# Nanobody variants against a Bacteroidota phospholipase/carboxylesterase/thioesterase domain protein

A leucine with an accessible backbone sat in the middle of a β-strand on the target, a phospholipase/carboxylesterase/thioesterase domain-containing protein from Bacteroidota. The starting nanobody paired its CDR3 with that strand, while CDR1, CDR2 and the framework met the region around the C-terminal helix. All structures and binding outcomes here were computed, and none was measured.

Target: MSEKHNLKVEKTATYYTLGNVKTAKTIWFVLHGYGMLAKYFIKKFEPILNEETCIIAPDGLSKFYTQGFYGRVGATWMTKEDREEEIEDYINYLNKLYEVNIAENNNENVKINLLGFSQGGATVSRWAASKKITFNNLILWASVFPDDMTFDFLNNNNTFVLLGDKDEFATDKNVQTQKEVLAKSGVDFTLIKFEGAHDIPKKIILEQTQLNSWN

Starting nanobody: QVQLQESGGGLVQPGGSLRLSCAASGFTFSNFNMYWVRQAPEKGLEWVSTIDPRLDNAYYKDSVKGRFTVSRDNAKNTLYLQMNSLKPEDAAQYYCAKKPKVLEATGSEQLEALYRGQGTQVTVSS

Structure prediction before any mutation:
Amino acid sequence: MSEKHNLKVEKTATYYTLGNVKTAKTIWFVLHGYGMLAKYFIKKFEPILNEETCIIAPDGLSKFYTQGFYGRVGATWMTKEDREEEIEDYINYLNKLYEVNIAENNNENVKINLLGFSQGGATVSRWAASKKITFNNLILWASVFPDDMTFDFLNNNNTFVLLGDKDEFATDKNVQTQKEVLAKSGVDFTLIKFEGAHDIPKKIILEQTQLNSWN
Amino acid sequence: QVQLQESGGGLVQPGGSLRLSCAASGFTFSNFNMYWVRQAPEKGLEWVSTIDPRLDNAYYKDSVKGRFTVSRDNAKNTLYLQMNSLKPEDAAQYYCAKKPKVLEATGSEQLEALYRGQGTQVTVSS
């Protein structure tokens, strides 16, 4: 029977930006879903970009060919293997990403939005729960909170869950379970069922950004 | 209990101005986004404007940008809407609103789920 060992090593991680982090009054950290890449995912946020907004999209730490050994590449935040170690690693990575970019910003009271899509929803939730950063809005898109976490870190009126009404991953059972967990914890939240599937439609992100004062 | 009371509506000619007020009580006003919504006869609720607690982030429906200005006085628990260059299509019952503690809605029904006052009537006629 083999013995398992862990060794920490340095890794180059990649992230992408739109807008100017130094002058932004609103900074978005947007975490992609399983098998996506930040360089494409960040484009979904172009509709909400303006002179006072910066969008920051990190790649997940593990990249792989989605079919065989060639062609399209995707990234992931974690798998079932080494789960606790991978969670610790991406929290440390995201904390450093936050620190270096916030240090560059010159505005007092900059608004910080944390958004996670699909798998990225679990990632952004655990990142926020680490309590190592401050933020104004937490947005789970096509996702629900992990079932193995506590919610003491959540801000009143600044927690959002957005689910498409045709999203096969957003079952009535999963939605009901999420509502029960949040209600038991006393957390204020907004749950929006929009017309759409497993995606971030341009019309919906524009509408919700205005309605909820995300920018 | 949350109470919102709108005032300042009335009859104006096209191109005229009105200033609406909303007195709020029963919650910590300075912690909440506040909304103006309106409803014309035989129509659904329409979003007009959102303002956050920081006072420097305000959002407007495209058709009112440049004409309407939302503001708030957190010390007086009061929300305002300055309406200039009024058009006949602006005639409606205007409501100030806030999110309930838990809001669950479809996108098209999000406005109906807001807690709002009784409203104040704005009439624009030549």

Numbering is sequential along each chain, with no antibody scheme, and residues are the nanobody's unless marked as the target's. The parent is the best design at the time of each trial.

## The CDR3 strand and its flanks

Trial 1 was Tyr35Arg/Tyr59Phe/Glu104Asp. Tyr35 in CDR1 had hydrogen-bonded to the backbone of target Leu211, Tyr59 in CDR2 had lain against the target's C-terminus, and Glu104 in CDR3 had formed salt bridges with target Lys179 and Lys193. Predicted affinity was far lower. No reliable pose emerged, and the loss could not be assigned to one mutation.

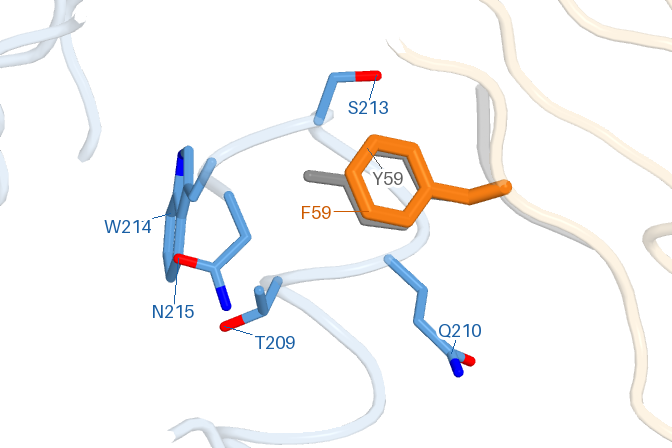
Tyr59Phe laid onto the parent's pose, with the old side chain gray, the new one orange, and target residues including Gln210, Ser213 and Asn215 blue. Only one of the repeated predictions is pictured each time, with dashes for its possible hydrogen bonds; the discussion ignores those that don't recur across predictions.

Trial 2, Lys101Tyr, changed a CDR3 residue that rested on target Asp188 and paired with the backbone of target Phe189. The modelled interface deteriorated sharply. With no dependable pose to inspect, the contacts did not explain why.

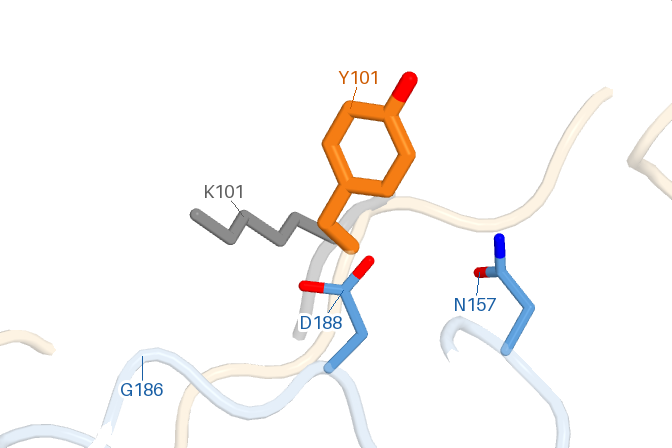
Lys101Tyr laid onto the parent's pose, near target Gly186 and Asp188.

Trial 3 combined Phe32His/Leu103His/Gln110Ile. Phe32 had touched target Asn157, Leu103 had covered target Thr190 within the strand pairing, and Gln110 had hydrogen-bonded to target Gln208. By the model, this variant was much less likely to bind. A polar ring at 103 or the missing amide at 110 may have been responsible.

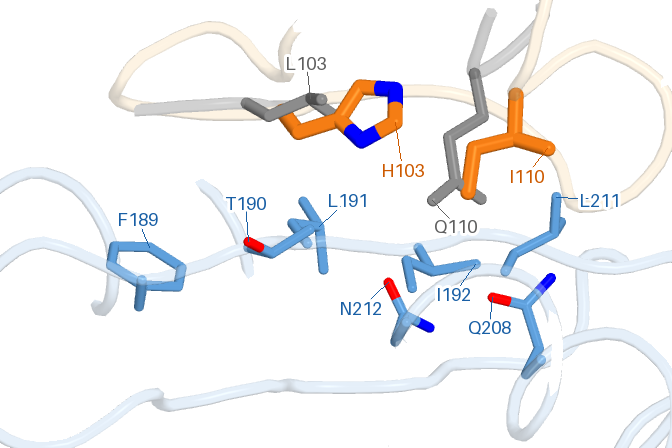
Leu103His and Gln110Ile with target Thr190, Ile192 and Gln208.

Trial 4 made Glu104Leu alone, replacing the acid that engaged target Lys179 and Lys193. Predicted affinity fell steeply, and the nanobody could not be placed with confidence. Leucine can pack but cannot balance a lysine's charge, so the carboxylate probably mattered.

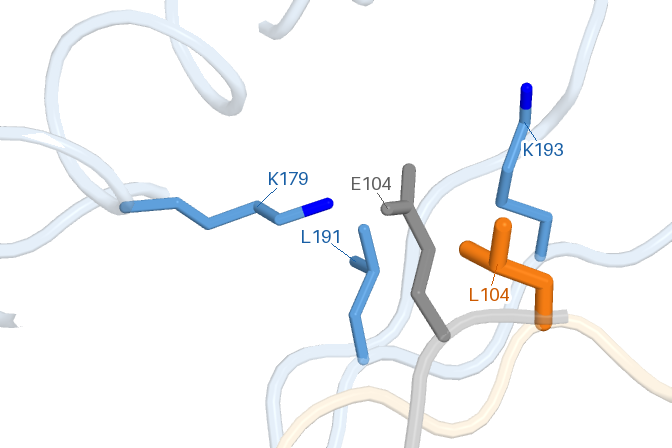
Glu104Leu with target Lys179, Leu191 and Lys193.

Trial 5 was Gly107Val, at a CDR3 position whose only contact was backbone hydrogen bonding with target Lys193. The modelled interface improved greatly, and this became the parent. Valine kept that bonding and reached target Phe194, probably burying hydrophobic surface that glycine had left open. Its preference for strand conformations may also have helped.

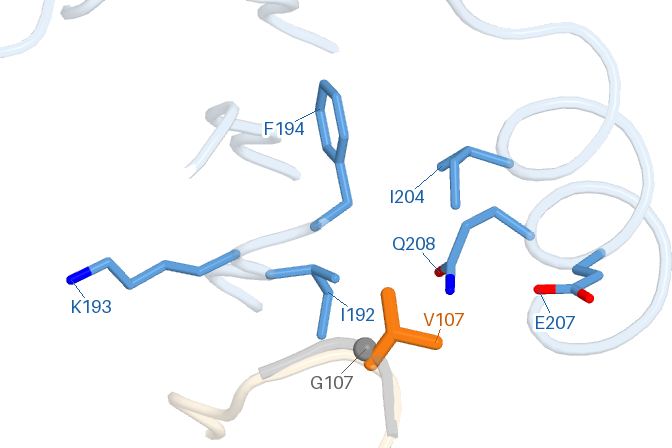
Gly107Val with target Lys193, Phe194 and Ile204.

## CDR1, CDR2 and the target's C-terminus

Trial 6 introduced Asn31Ser/Phe32His/Asn57Arg. In CDR1, Asn31 had no lasting contact and Phe32 grazed target Asn157, while Asn57 in CDR2 bonded to the backbone of target Asn215. Predicted affinity was higher, and all three mutations were carried forward.

Arg57 kept the backbone bond and added hydrogen bonds to target Thr26 and the backbone of target Lys25, despite the like charge of target Lys111 nearby. Leu55 settled against target Asn109 and Lys111, while Asn33 and Tyr35 lost their bonds to the helix. Since neither Ser31 nor His32 held a contact, arginine's reach was the likeliest explanation, though it was never tested alone.

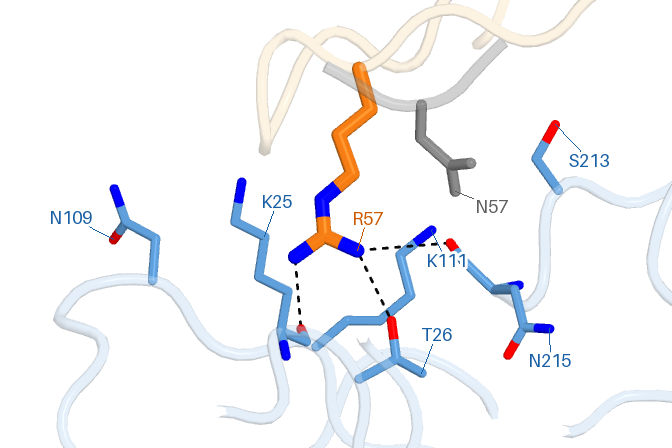
Asn57Arg with target Lys25, Thr26, Lys111 and Asn215.

Trial 7, Asn33Ile/Arg54Tyr/Leu111Ile, changed residues that only brushed the target, near its Asn212, Asn156 and Leu211 respectively. Predicted affinity was essentially unchanged, so the parent stayed. Ile33 packed against target Asn212 and hydrogen bonds appeared elsewhere, but Tyr54 and Ile111 remained marginal, suggesting a tolerant rim.

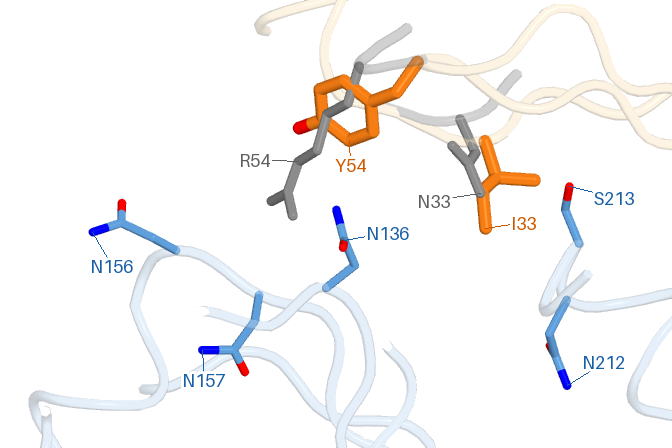
Arg54Tyr and Asn33Ile with target Asn156, Asn212 and Ser213.

Trial 8 placed Thr50Trp in CDR2, where threonine had lightly touched target Leu211 and Ser213. The model rated it less likely to bind. Trp50 bonded to the backbone of target Gln210 and leaned on target Ser213, while Lys99 switched from target Thr190 to target Asn212. The bulky ring may have shifted the fit enough to outweigh its own contacts.

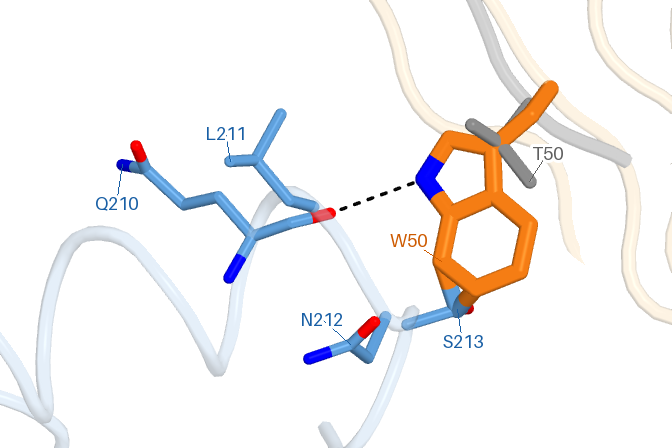
Thr50Trp with target Gln210, Leu211 and Ser213.

## Between the strand and the helix

Trial 9 was Tyr59Phe/Leu103Tyr/Val107Tyr. Tyr59 had hydrogen-bonded to target Lys111 and Asn215, while Leu103 and Val107 had covered target Thr190 and Phe194. The modelled interface deteriorated.

The strand pairing survived, Tyr103 reached target Ile192, and Tyr107 spread onto the helix, bonding to target Glu207. However, Phe59 lacked tyrosine's hydrogen bonds and Leu55 lost its packing. Those losses may have outweighed the gains.

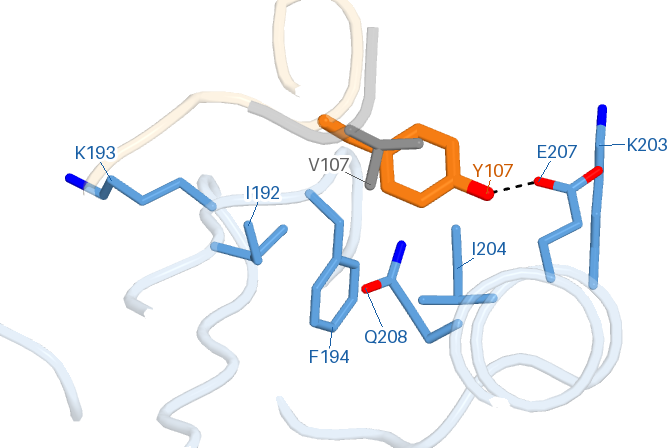
Val107Tyr with target Phe194, Ile204, Glu207 and Gln208.

Trial 10 combined Arg54Gly/Glu104Arg/Val107Thr. Arg54 had skimmed target Asn156, Glu104 had paired with target Lys179 and Lys193, and Val107 had touched target Phe194. Predicted affinity was much lower, with no trustworthy pose. Placing a positive charge beside the lysines was the obvious suspect, consistent with trial 4, although the other mutations could have contributed.

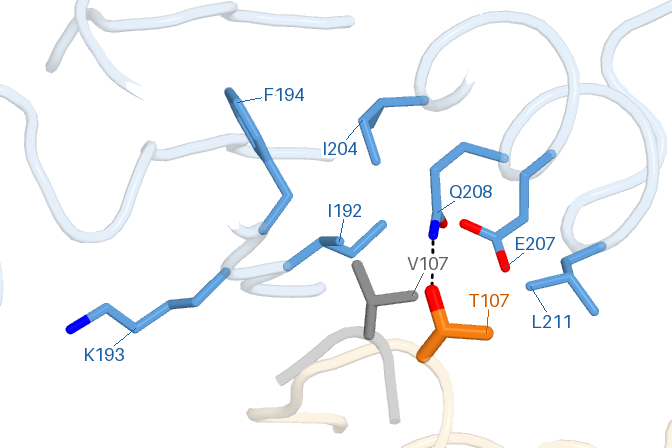
Val107Thr with target Ile192, Phe194 and Ile204.

Trial 11, Tyr59Glu/Ala105Met/Val107Asp, altered the tyrosine at the target's C-terminus, the alanine paired with the backbone of target Leu191 and Lys193, and the valine on target Phe194. Binding became far less likely, by the model. No pose was convincing, but a charge on hydrophobic surface at 107 or crowding at 105 would be plausible causes.

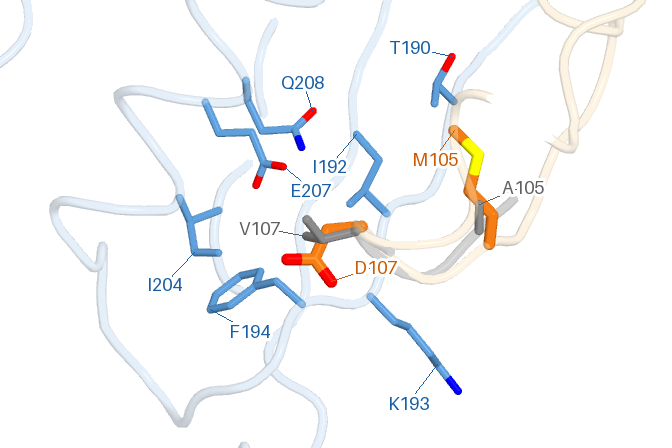
Val107Asp and Ala105Met with target Ile192, Phe194 and Glu207.

Trial 12 made Lys99Arg/Leu103Pro/Gln110Leu in CDR3. Lys99 and Gln110 had hydrogen-bonded to target Thr190 and Gln208 respectively, and the Leu103 backbone had paired with target Phe189 and Leu191. The modelled interface deteriorated severely. Proline has no backbone NH to donate and probably disrupted the pairing, though its effect was not isolated.

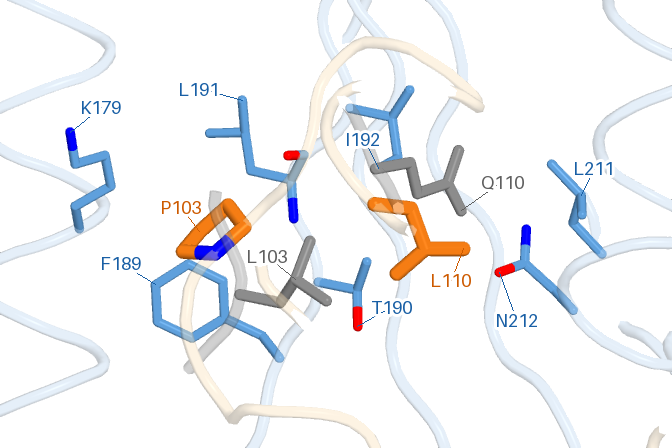
Leu103Pro and Gln110Leu laid onto the parent's pose, near target Phe189, Leu191 and Leu211.

Trial 13 was Arg54Gln/Leu55Asp/Ala105Ile. Arg54 had scarcely met target Asn156, Leu55 had rested against target Asn109 and Lys111, and Ala105 had bonded to the target strand. Predicted affinity dropped far below the parent's, leaving no clear pose. Aspartate may have given up leucine's packing, or a branched residue may not have fitted at 105.

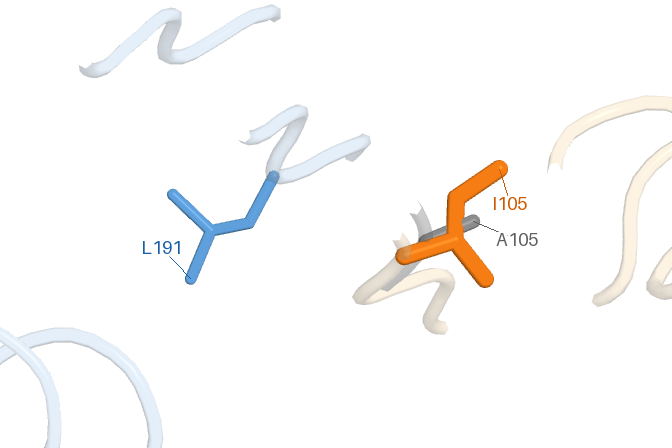
Ala105Ile with target Leu191.

Trial 14 introduced Tyr59His/Lys101Asp/Val107Phe. Tyr59 had bonded to target Lys111 and Asn215, Lys101 had formed a salt bridge with target Asp188, and Val107 had packed against target Phe194. The modelled interface improved, making this the parent.

Phe107 contacted target Ile192, Phe194, Ile204, Glu207 and Gln208, spanning strand and helix. His59 hydrogen-bonded to target Ser213, and Asn33, Tyr35 and Thr50 gained helix contacts. Asp101 kept its backbone pairing but faced the like charge of target Asp188. Broader packing plausibly offset that repulsion, although no single mutation could be credited.

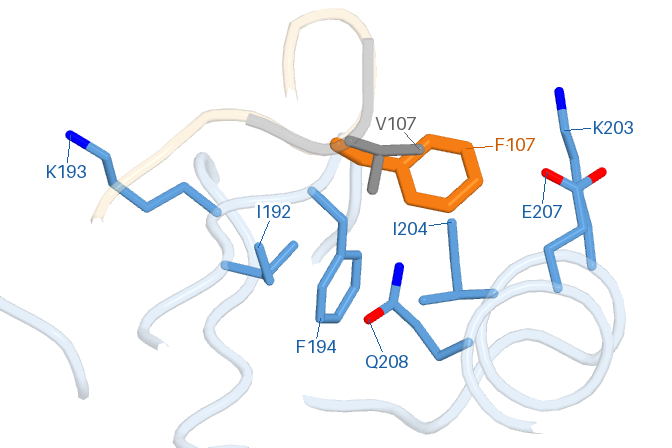
Val107Phe with target Ile192, Phe194, Ile204 and Gln208.

Trial 15, Lys99Phe/Thr106Arg/Phe107Trp, replaced the lysine bonded to target Thr190, a threonine grazing target Ile192 and Lys193, and the ring between strand and helix. The model found this variant far less likely to bind and gave no firm pose. Tryptophan may have been too large, but the lost hydrogen-bond donor at 99 or an arginine near target Lys193 could also explain it.

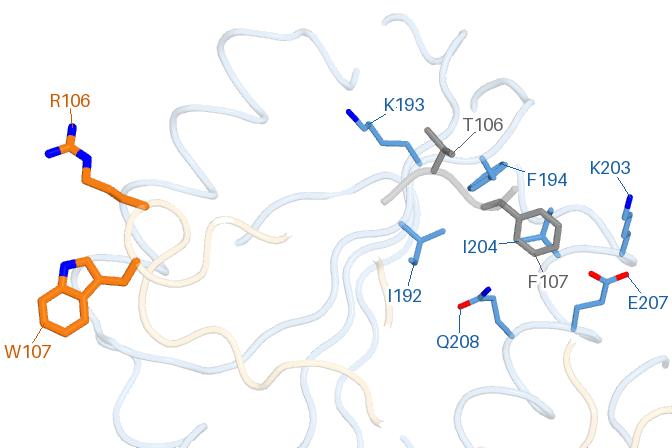
Phe107Trp and Thr106Arg laid onto the parent's pose, near target Lys193, Phe194 and Ile204.

Trial 16 was Asp101Tyr/Val102Tyr/Phe107Met. Asp101 had adjoined target Asp188, Val102 had lain on target Phe189, and Phe107 had covered the patch around target Phe194. Predicted affinity held about level, and the parent was kept.

Met107 still touched target Ile192, Phe194 and Ile204, while Tyr101 and Tyr102 reached target Gly186 and Ala183 respectively, perhaps compensating for reduced helix contact. Given trial 2, tolerance of tyrosine at 101 apparently depended on the surrounding sequence.

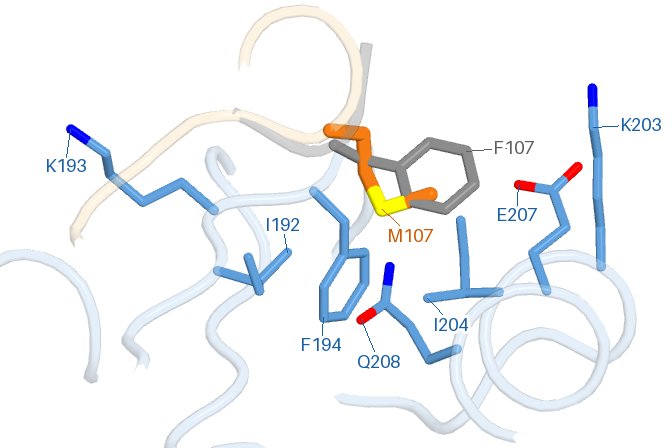
Phe107Met with target Ile192, Phe194 and Ile204.

Trial 17 combined Ala105Ile/Thr106Leu/Phe107Ile. Ala105 had paired with the target strand, Thr106 had brushed it, and Phe107 had reached across to the helix. Predicted affinity was far lower, without a credible pose. Every variant that enlarged Ala105 fared similarly, which suggested limited room there, though each carried other mutations.

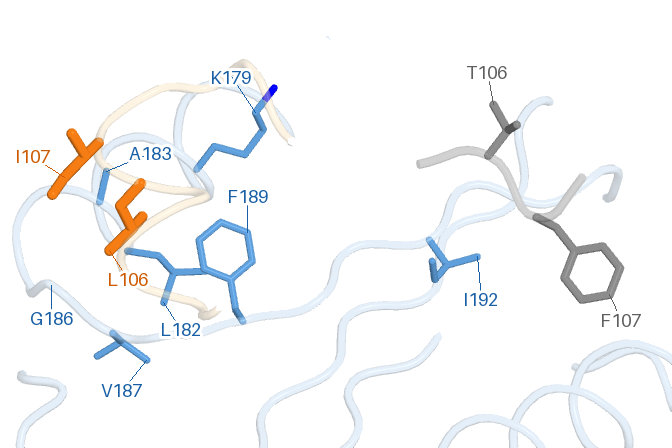
Phe107Ile and Thr106Leu laid onto the parent's pose, with target Lys179, Phe189 and Ile192.

## The whole interface

The best design overall came from trial 14. It carried Asn31Ser/Phe32His/Asn57Arg/Tyr59His/Lys101Asp/Gly107Phe relative to the start, with far higher predicted affinity and a confidently modelled interface.

Final nanobody: QVQLQESGGGLVQPGGSLRLSCAASGFTFSSHNMYWVRQAPEKGLEWVSTIDPRLDRAHYKDSVKGRFTVSRDNAKNTLYLQMNSLKPEDAAQYYCAKKPDVLEATFSEQLEALYRGQGTQVTVSS

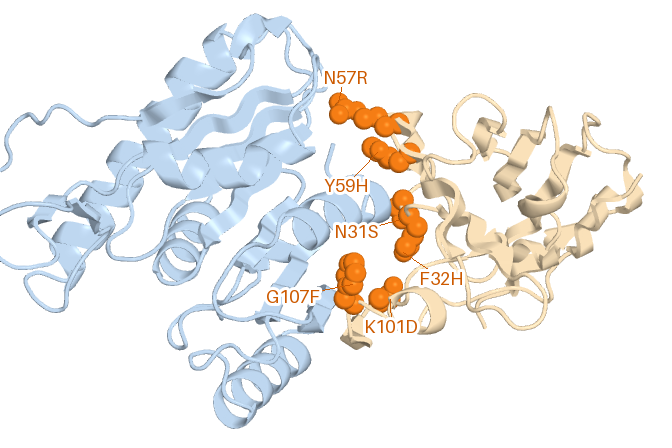
The final complex, with the target pale blue, the nanobody pale orange, and side chains that differ from the start as orange spheres.

The predictions favored a CDR3 whose backbone at 101, 103, 105 and 107 paired with target Phe189, Leu191 and Lys193. The clearest side-chain preferences, each backed by a single mutation, were glutamate at 104 beside the target's lysines and a hydrophobic residue at 107 against target Phe194. Valine clearly outranked glycine there, and phenylalanine featured in the best design.

On weaker evidence from combined mutations, the predictions favored leucine at 103, a small residue at 105, and hydrogen-bonding side chains at 99 and 110. In CDR2 they favored leucine at 55, a long donor such as arginine at 57, and a ring able to hydrogen-bond at 59.

They disfavored removing the charge at 104 and placing tryptophan at 50. Proline within the paired strand, bulk at 105 and small polar or acidic residues at 107 also looked best avoided, although each appeared only alongside other changes.